Designing a minibinder against an EthD domain-containing protein

The target is an EthD domain-containing protein from Alphaproteobacteria.

Target sequence: MFKAIILLKRRDDLPEAQFRDWWLSGHAPLVRQLPGLRKAVFNLLHEAPYDGVSELWFDSQADFEAAYATEAGKAVAADTLAHVSARIRMLAEEHVIVGA

Starting binder sequence: QKLSKEERRRLRDEQQEFFQKIQRKLIKSKNVEEFKKAYKEFEKELKEFKAIIKSASFKLDVEDYKALAEVKLRKLKKKEAKKR

Modelled complex:
Amino acid sequence: MFKAIILLKRRDDLPEAQFRDWWLSGHAPLVRQLPGLRKAVFNLLHEAPYDGVSELWFDSQADFEAAYATEAGKAVAADTLAHVSARIRMLAEEHVIVGA
Amino acid sequence: QKLSKEERRRLRDEQQEFFQKIQRKLIKSKNVEEFKKAYKEFEKELKEFKAIIKSASFKLDVEDYKALAEVKLRKLKKKEAKKR
Repeated sequence: MFKAIILLKRRDDLPEAQFRDWWLSGHAPLVRQLPGLRKAVFNLLHEAPYDGVSELWFDSQADFEAAYATEAGKAVAADTLAHVSARIRMLAEEHVIVGA
Repeated sequence: QKLSKEERRRLRDEQQEFFQKIQRKLIKSKNVEEFKKAYKEFEKELKEFKAIIKSASFKLDVEDYKALAEVKLRKLKKKEAKKR
């Protein structure tokens, strides 16, 4: 399973409450439309240099790349980049130590 | 192209800084003229990065920031049409 980890820092002109409302209510519905997405978790951060971390699971890196090439994927990317001052996307190889 | 681990890290940081800079300029553009100047600068610098960075991460970022630019330009054109 392939995982993308995305760190988000809100724009200075976007209050914290508005970032949370956008991310969880406005943005998450767009993410649900990504083809091939198996799981997505949005983490609100507290007392951290970033405001949020999203985790997205796909079957492969190729599936992740294909998803972002679609109209749905372009909409997700554009919406994210319009609301943040930083987006750091890391491609991860997940190793479950304790699971179920 | 075979690069050292340190060179790859340095290029990744430069890639991040480049896209953050263009994101800021595109978002702050007040009209279509300012947008076109910012986008032309983006295209010029992008050519330089394309010559040295071939990663999937870079290619994906290019498409993501182009998608942002399309949305911003559409909004600016609507704004200017209402003023006329």

All structures here are predicted, and every binding outcome is computed from them rather than measured.

Design 1. Our calculations indicate that p.Gln23Val strongly disfavors complex formation. Gln23, in the binder's first helix, hydrogen-bonds to the backbone of target Leu81 and Val84. Valine has no polar side-chain group and only grazes target Leu81. Binder Gln20 gains a bond to target Ser85, but the lost polar anchor appears to matter more. The starting sequence remains the working design.

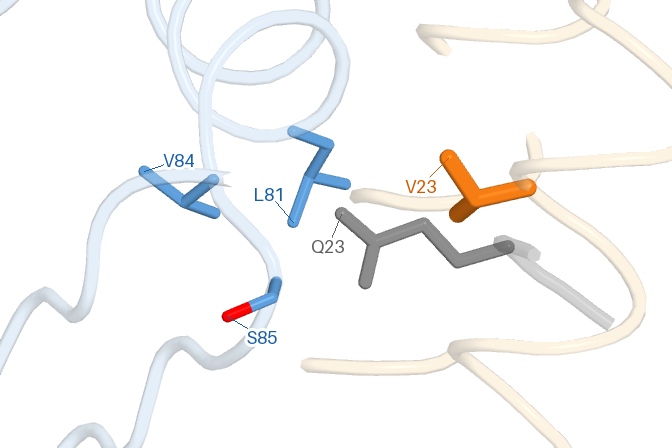
The p.Gln23Val swap near target Leu81, Val84 and Ser85, with the old side chain gray, the new one orange and target residues blue. Each close-up shows one of several predicted models, with close polar atoms joined by dashes; the text goes by what most predictions agree on, which may be fewer bonds.

Design 2. Through p.Gln16Ser and p.Tyr65Lys the binder is modified, and its predicted affinity falls sharply. In the working design, Gln16 of the first helix bonds to the backbone of target Arg87, and Tyr65 of the third helix rests against target Leu81. The variant cannot be placed reliably on the target. Serine's short reach or lysine's charge could be responsible, and neither swap is kept.

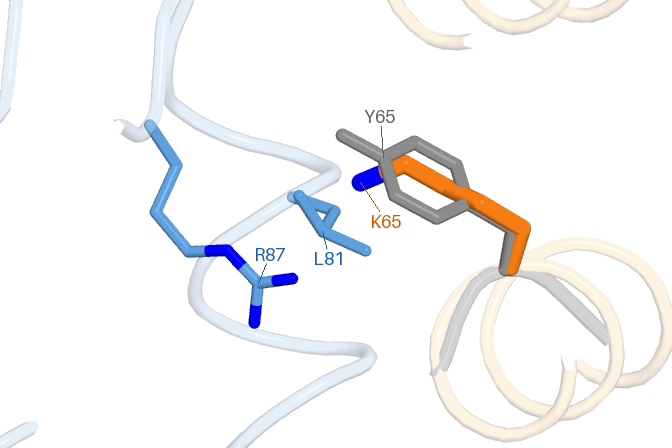
The p.Tyr65Lys swap near target Leu81 and Arg87, with the variant overlaid on the earlier design's pose.

Design 3. Put simply, p.Lys59Arg is predicted to make this binder stick more tightly. Lys59, in the third helix, has no lasting partner, whereas arginine forms a salt bridge with Glu65 on a target helix. The charge is unchanged, so arginine's longer reach and broad guanidinium group probably make the difference. The backbone of binder Ser57 also bonds to target Arg89, and binder Val71 meets target Ala78. This becomes the working design.

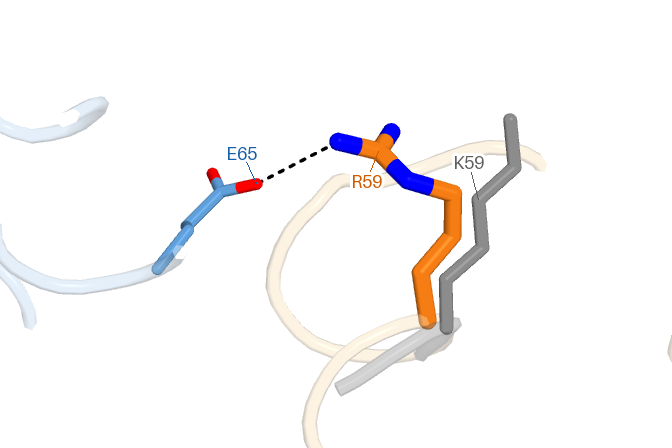
The p.Lys59Arg swap beside target Glu65.

Design 4. As for p.Ala67His with p.Val71Met, the binder ends up binding far worse in the model. These small third-helix residues sit against target Lys74 and Ala78, respectively. Histidine only skims that surface, methionine loses contact, and the salt bridge from binder Arg59 disappears. Larger side chains may keep the helices from lying close together, though neither swap is tested alone. Both are discarded.

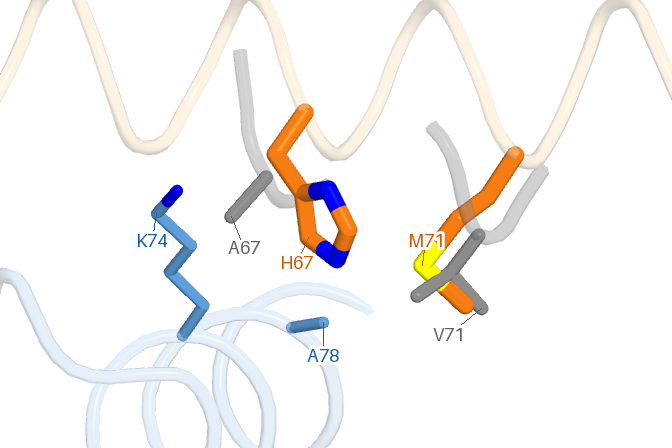
The p.Ala67His and p.Val71Met swaps near target Lys74 and Ala78.

Design 5. For p.Ser57Glu with p.Tyr65Phe, the model expects binding to fall steeply. Phenylalanine preserves tyrosine's contact with target Leu81. At the start of the third helix, however, Glu57 lacks the bond that the Ser57 backbone makes to target Arg89, and only brushes the target there. Binder Leu60 and Val71 also lose contacts, suggesting that the helix sits differently. Blame cannot be divided between the swaps, and the working design stands.

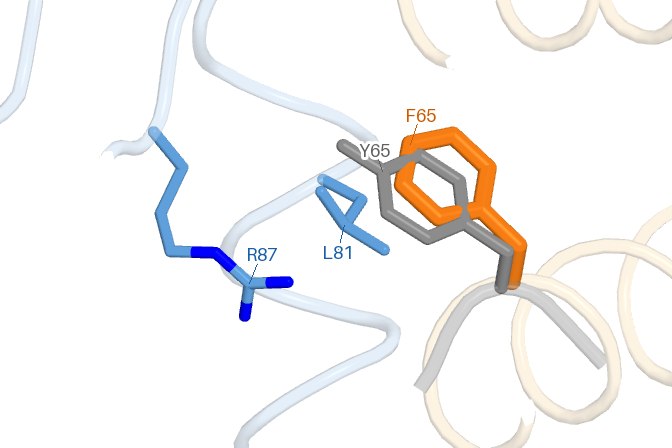
The p.Tyr65Phe swap near target Leu81 and Arg87.

Design 6. Introduced together, p.Arg59Lys, p.Tyr65Leu and p.Ala67Val are a large setback for predicted binding. Returning to lysine removes the salt bridge to target Glu65, and Leu65 gives up tyrosine's contact with target Leu81. Val67 touches target Ala78 as well as Lys74, and binder Phe19 gains contacts, without rescuing the result. Undoing the gain of design 3 plausibly explains part of the loss. None of the swaps is kept.

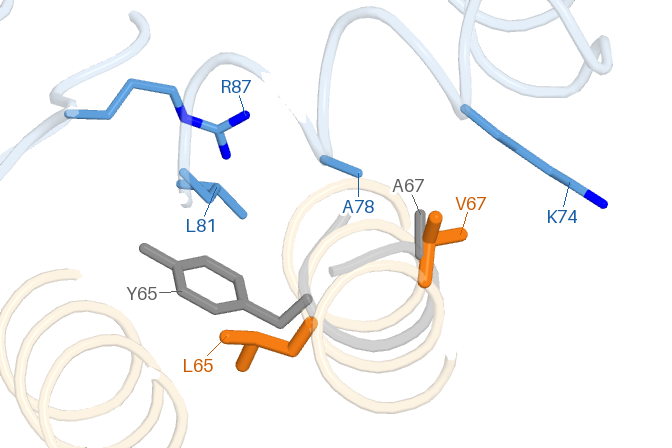
The p.Ala67Val and p.Tyr65Leu swaps near target Lys74, Ala78, Leu81 and Arg87.

Design 7. Our calculations indicate that p.Ile27Asn disfavors complex formation. Ile27, in the first helix, lightly touches target Leu81 and Ala82. Asparagine finds no stable partner here, and binder Ser57 loses its bond to target Arg89. Trading a little nonpolar contact for an amide that bonds to nothing on the target seems a poor exchange. The working design keeps isoleucine.

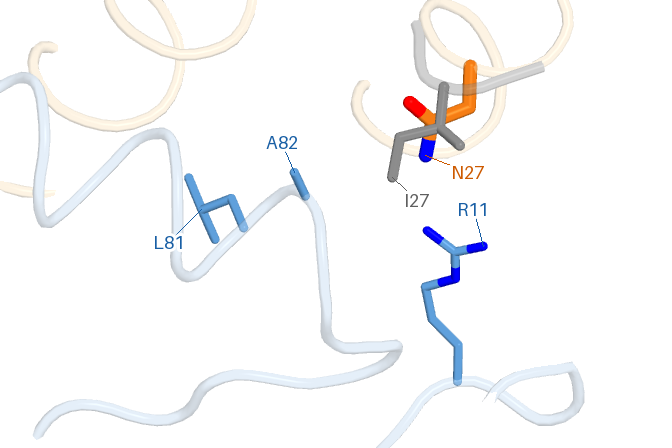
The p.Ile27Asn swap near target Arg11, Leu81 and Ala82.

Design 8. With p.Tyr65Ile and p.Leu68Phe the binder is modified, and its predicted affinity rises. Leu68, in the third helix, covers target Leu81 and Ala82, and phenylalanine extends that coverage to Ala78. A broad ring suits such a low, nonpolar patch, which may offset Ile65 making only slight contact with target Leu81. Binder Ser57 and Leu60 release target Arg89, so those contacts appear dispensable. Both swaps enter the working design, with the credit shared.

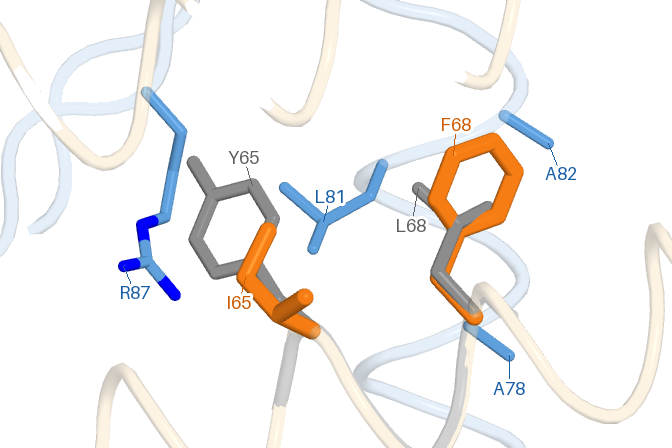
The p.Leu68Phe and p.Tyr65Ile swaps near target Ala78, Leu81, Ala82 and Arg87.

Design 9. Put simply, p.Gln20Asn, p.Lys54Asp and p.Ala56Val together are predicted to loosen the binder's hold. In the first helix, the shorter Asn20 trades glutamine's contact with target Ala86 for a light touch on Ala86 and Arg87. Val56, in the third helix, settles against target Leu91, whereas alanine only skims target Gln61 and Glu65. Binder loop position 54 has no persistent target contact with either residue. The contacts do not explain the decline, and the set is dropped.

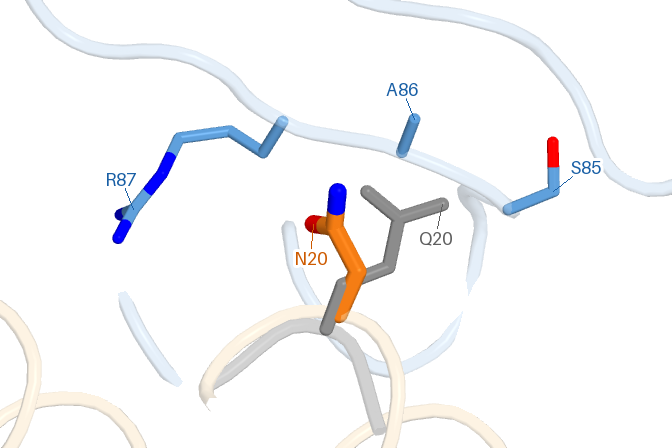
The p.Gln20Asn swap near target Ser85, Ala86 and Arg87.

Design 10. As for p.Gln20Asn with p.Ala56Val, the binder ends up binding better in the model. Both new residues touch the target only lightly, but binder Arg12 gains a hydrogen bond to the backbone of target Arg89, which may account for the improvement. Design 9 differs only by p.Lys54Asp, so that charge reversal is unfavorable in this setting, even without direct contact. Asn20 and Val56 join the working design.

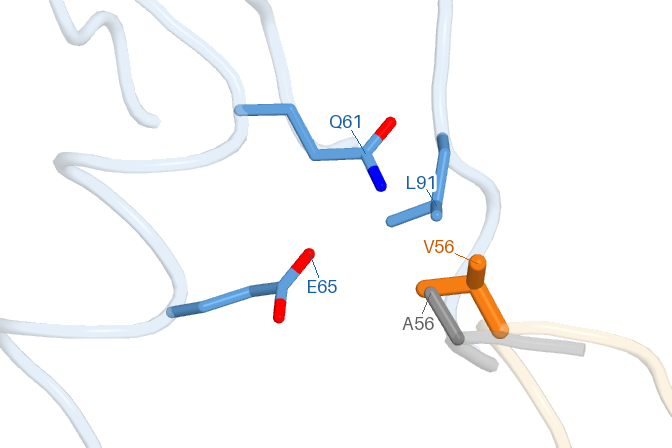
The p.Ala56Val swap near target Gln61, Glu65 and Leu91.

Design 11. For p.Gln23Val on this newer background, the model expects binding to fall. Binder Gln23 both lies against target Leu81 and bonds to the backbone of Leu81 and Val84. Valine keeps the nonpolar contact but not the hydrogen bonds, and nothing replaces them. The working design retains glutamine.

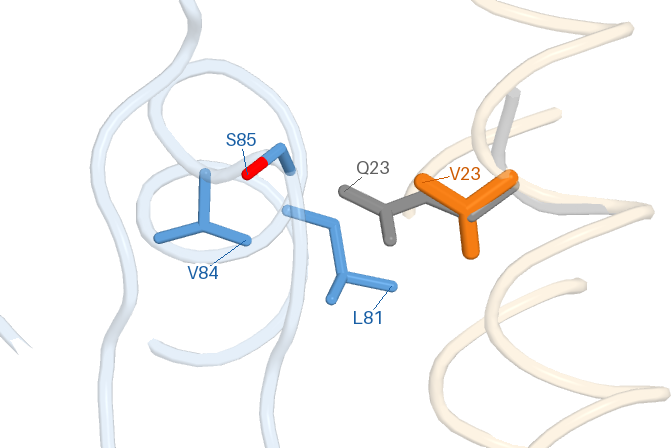
The p.Gln23Val swap beside target Leu81, Val84 and Ser85.

Design 12. Introduced as a pair, p.Gln23Val and p.Lys83Ala are a setback for predicted binding. Val23 again touches target Leu81 without glutamine's backbone bonds. Binder position 83, at the far end of the third helix, stays clear of the target before and after. The result resembles design 11 and probably has the same cause, so both swaps are set aside.

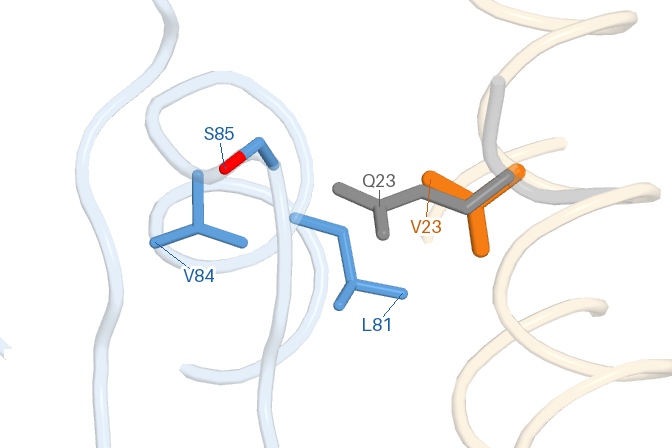
The p.Gln23Val swap with target Leu81, Val84 and Ser85.

Design 13. Our calculations indicate that p.Arg10Lys with p.Arg12Lys disfavors complex formation. Both lie early in the first helix, where position 10 makes no regular target contact. Lys12 only grazes target Arg89, losing arginine's bond to its backbone. Since charge is conserved, arginine's reach and hydrogen-bonding geometry are the likely missing features. The working design keeps both arginines.

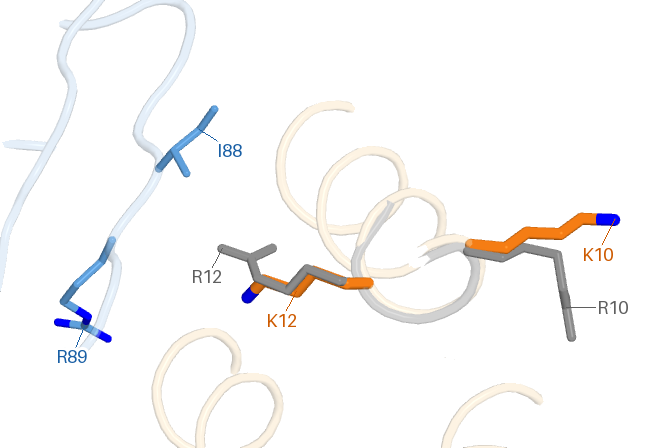
The p.Arg12Lys and p.Arg10Lys swaps, shown with target Ile88 and Arg89.

Design 14. Through p.Gln16Asp, p.Ile22Val and p.Ile27Asn the first helix is modified, and predicted affinity rises. Asp16 still lies against target Ile88 but gives up glutamine's bond to the Arg87 backbone, which binder Asn20 takes over. Asn27 replaces isoleucine's faint contacts with a bond to the backbone of target Leu81 and contact with Ala82. Binder Gln23 shifts from target Leu81 to the Ser85 backbone, while position 22 stays off the interface.  Unlike in design 7, Asn27 has a partner, suggesting that its value depends on its neighbors. All three swaps are carried forward.

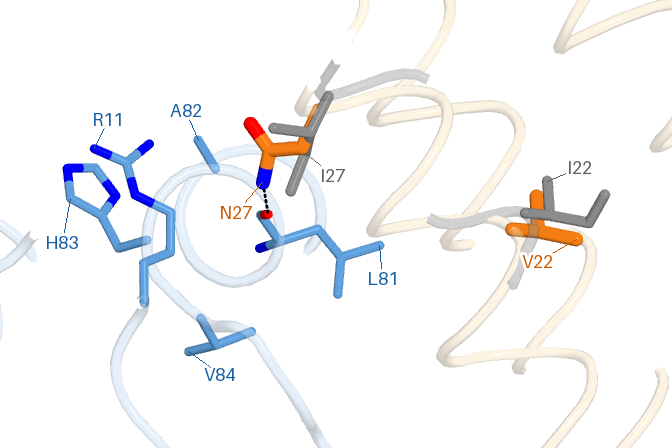
The p.Ile27Asn and p.Ile22Val swaps, shown with target Arg11, Leu81, Ala82, His83 and Val84.

Design 15. Put simply, p.Gln23Val with p.Lys82Ala is predicted to make this binder stick more tightly. Valine exchanges glutamine's bond to target Ser85 for contact with Leu81, while binder Asn27 adds a bond to the backbone of target Val84 and contact with Arg11. Asn27 now supplies the bonding lost in designs 1, 11 and 12, which plausibly frees position 23 to be nonpolar. Binder position 82, near the chain's end, does not engage the target, although an indirect effect remains possible. This becomes the working design.

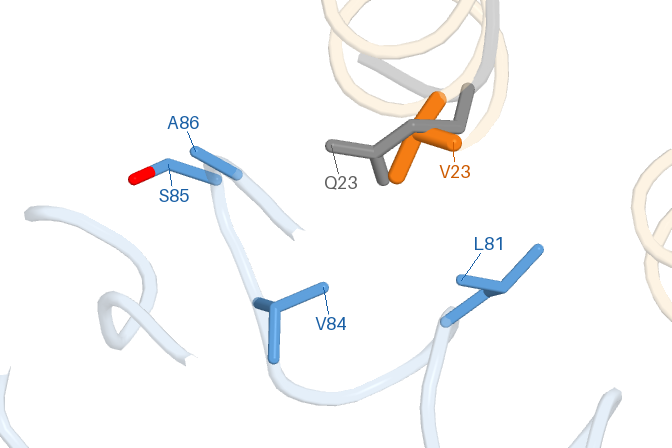
The p.Gln23Val swap near target Leu81, Val84, Ser85 and Ala86.

Design 16. As for p.Arg12Met with p.Asn27Lys, the binder ends up binding far worse in the model. Methionine cannot reproduce arginine's bond to the backbone of target Arg89. Lys27 preserves the bonds to target Leu81 and Val84 but brings a positive charge close to Arg11, in a target loop. Binder Arg24 also leaves target Ser85, and Phe68 leaves target Ala78. Repulsion and lost anchoring may both contribute, and neither swap is kept.

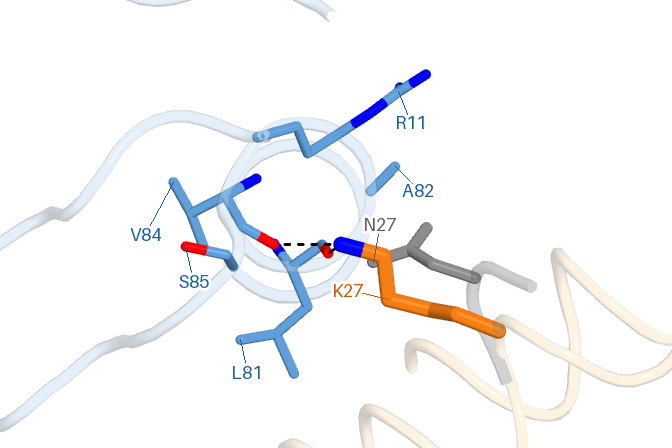
The p.Asn27Lys swap near target Arg11, Leu81, Ala82, Val84 and Ser85.

Design 17. For p.Asp16Asn with p.Phe68Ile, the model expects binding to fall steeply. Asn16 keeps the contact with target Ile88 but removes a negative charge near an arginine-bearing target strand. Ile68 touches target Ala78 and Leu81 without reaching Ala82 as the ring does. Binder Arg12 loses its backbone bond, and Asn27 loses contact with target Arg11 and Ala82. Either swap could be unsettling the interface, and the working design stands.

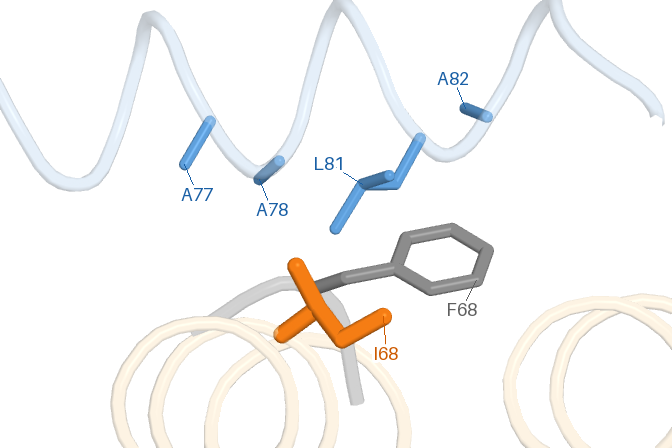
The p.Phe68Ile swap near target Ala77, Ala78, Leu81 and Ala82.

Design 18. Introduced together, p.Asn27Phe and p.Arg59Glu are a setback for predicted binding. Phe27 still lies against target Arg11 and Ala82 but cannot bond to the backbone of Leu81 and Val84. Glu59 loses the salt bridge to target Glu65, whose charge it now shares, and binder Arg24 releases target Ser85. Each swap removes polar pairing, so both probably contribute. Neither is adopted.

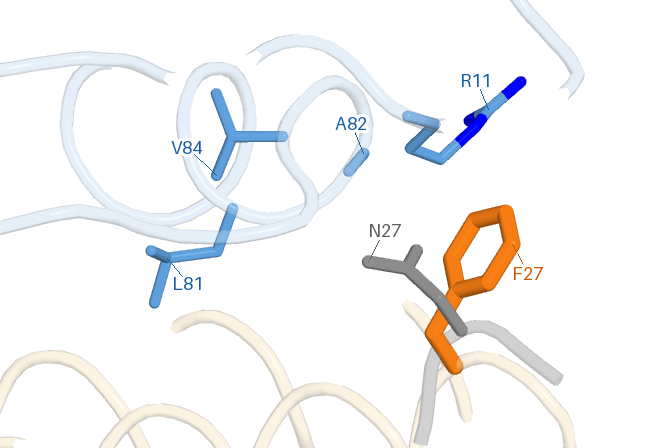
The p.Asn27Phe swap near target Arg11, Leu81, Ala82 and Val84.

Design 15 is the best overall, with a confidently modelled interface and far better predicted binding than the start. It carries p.Gln16Asp, p.Gln20Asn, p.Ile22Val, p.Gln23Val, p.Ile27Asn, p.Ala56Val, p.Lys59Arg, p.Tyr65Ile, p.Leu68Phe and p.Lys82Ala.

Final binder sequence: QKLSKEERRRLRDEQDEFFNKVVRKLNKSKNVEEFKKAYKEFEKELKEFKAIIKSVSFRLDVEDIKAFAEVKLRKLKKKEAAKR

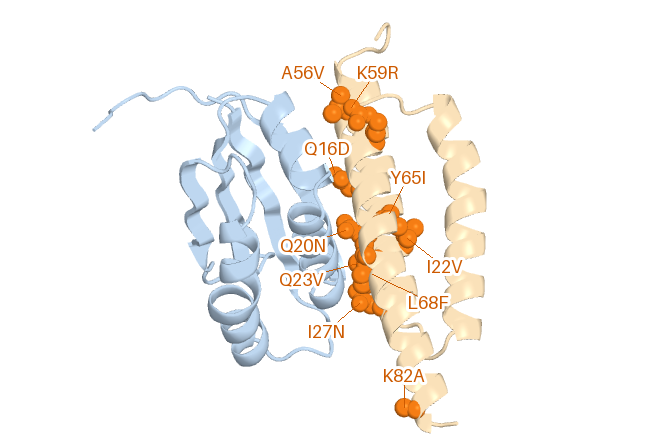
The whole final complex, with the target pale blue, the binder pale orange and side chains that differ from the start as orange spheres.

Against this target, the predictions favor a first helix that hydrogen-bonds to the backbone running from target Leu81 to Arg89. Binder Arg12, Asn20, Arg24 and Asn27 do this, while Asp16 lies against target Ile88 and Phe19 and Val23 cover target Leu81. Valine at position 23 is favored only where Asn27 takes over the backbone bonding.

On the third helix, the predictions favor a broad ring at position 68 over target Ala78, Leu81 and Ala82, with small residues at 67 and 71. They also favor matched charges, with binder Arg59 opposite target Glu65. Binder Asp61 and Asp64 pair with target Arg87 and Arg89, and binder Leu60 rests on target Phe64, although these positions are never varied.

The predictions, often from combined swaps, argue against replacing arginine at binder positions 12 or 59, enlarging 67 and 71, putting aspartate at 54, bringing a positive charge beside target Arg11, or leaving the backbone of target Leu81 and Val84 without a hydrogen-bond partner.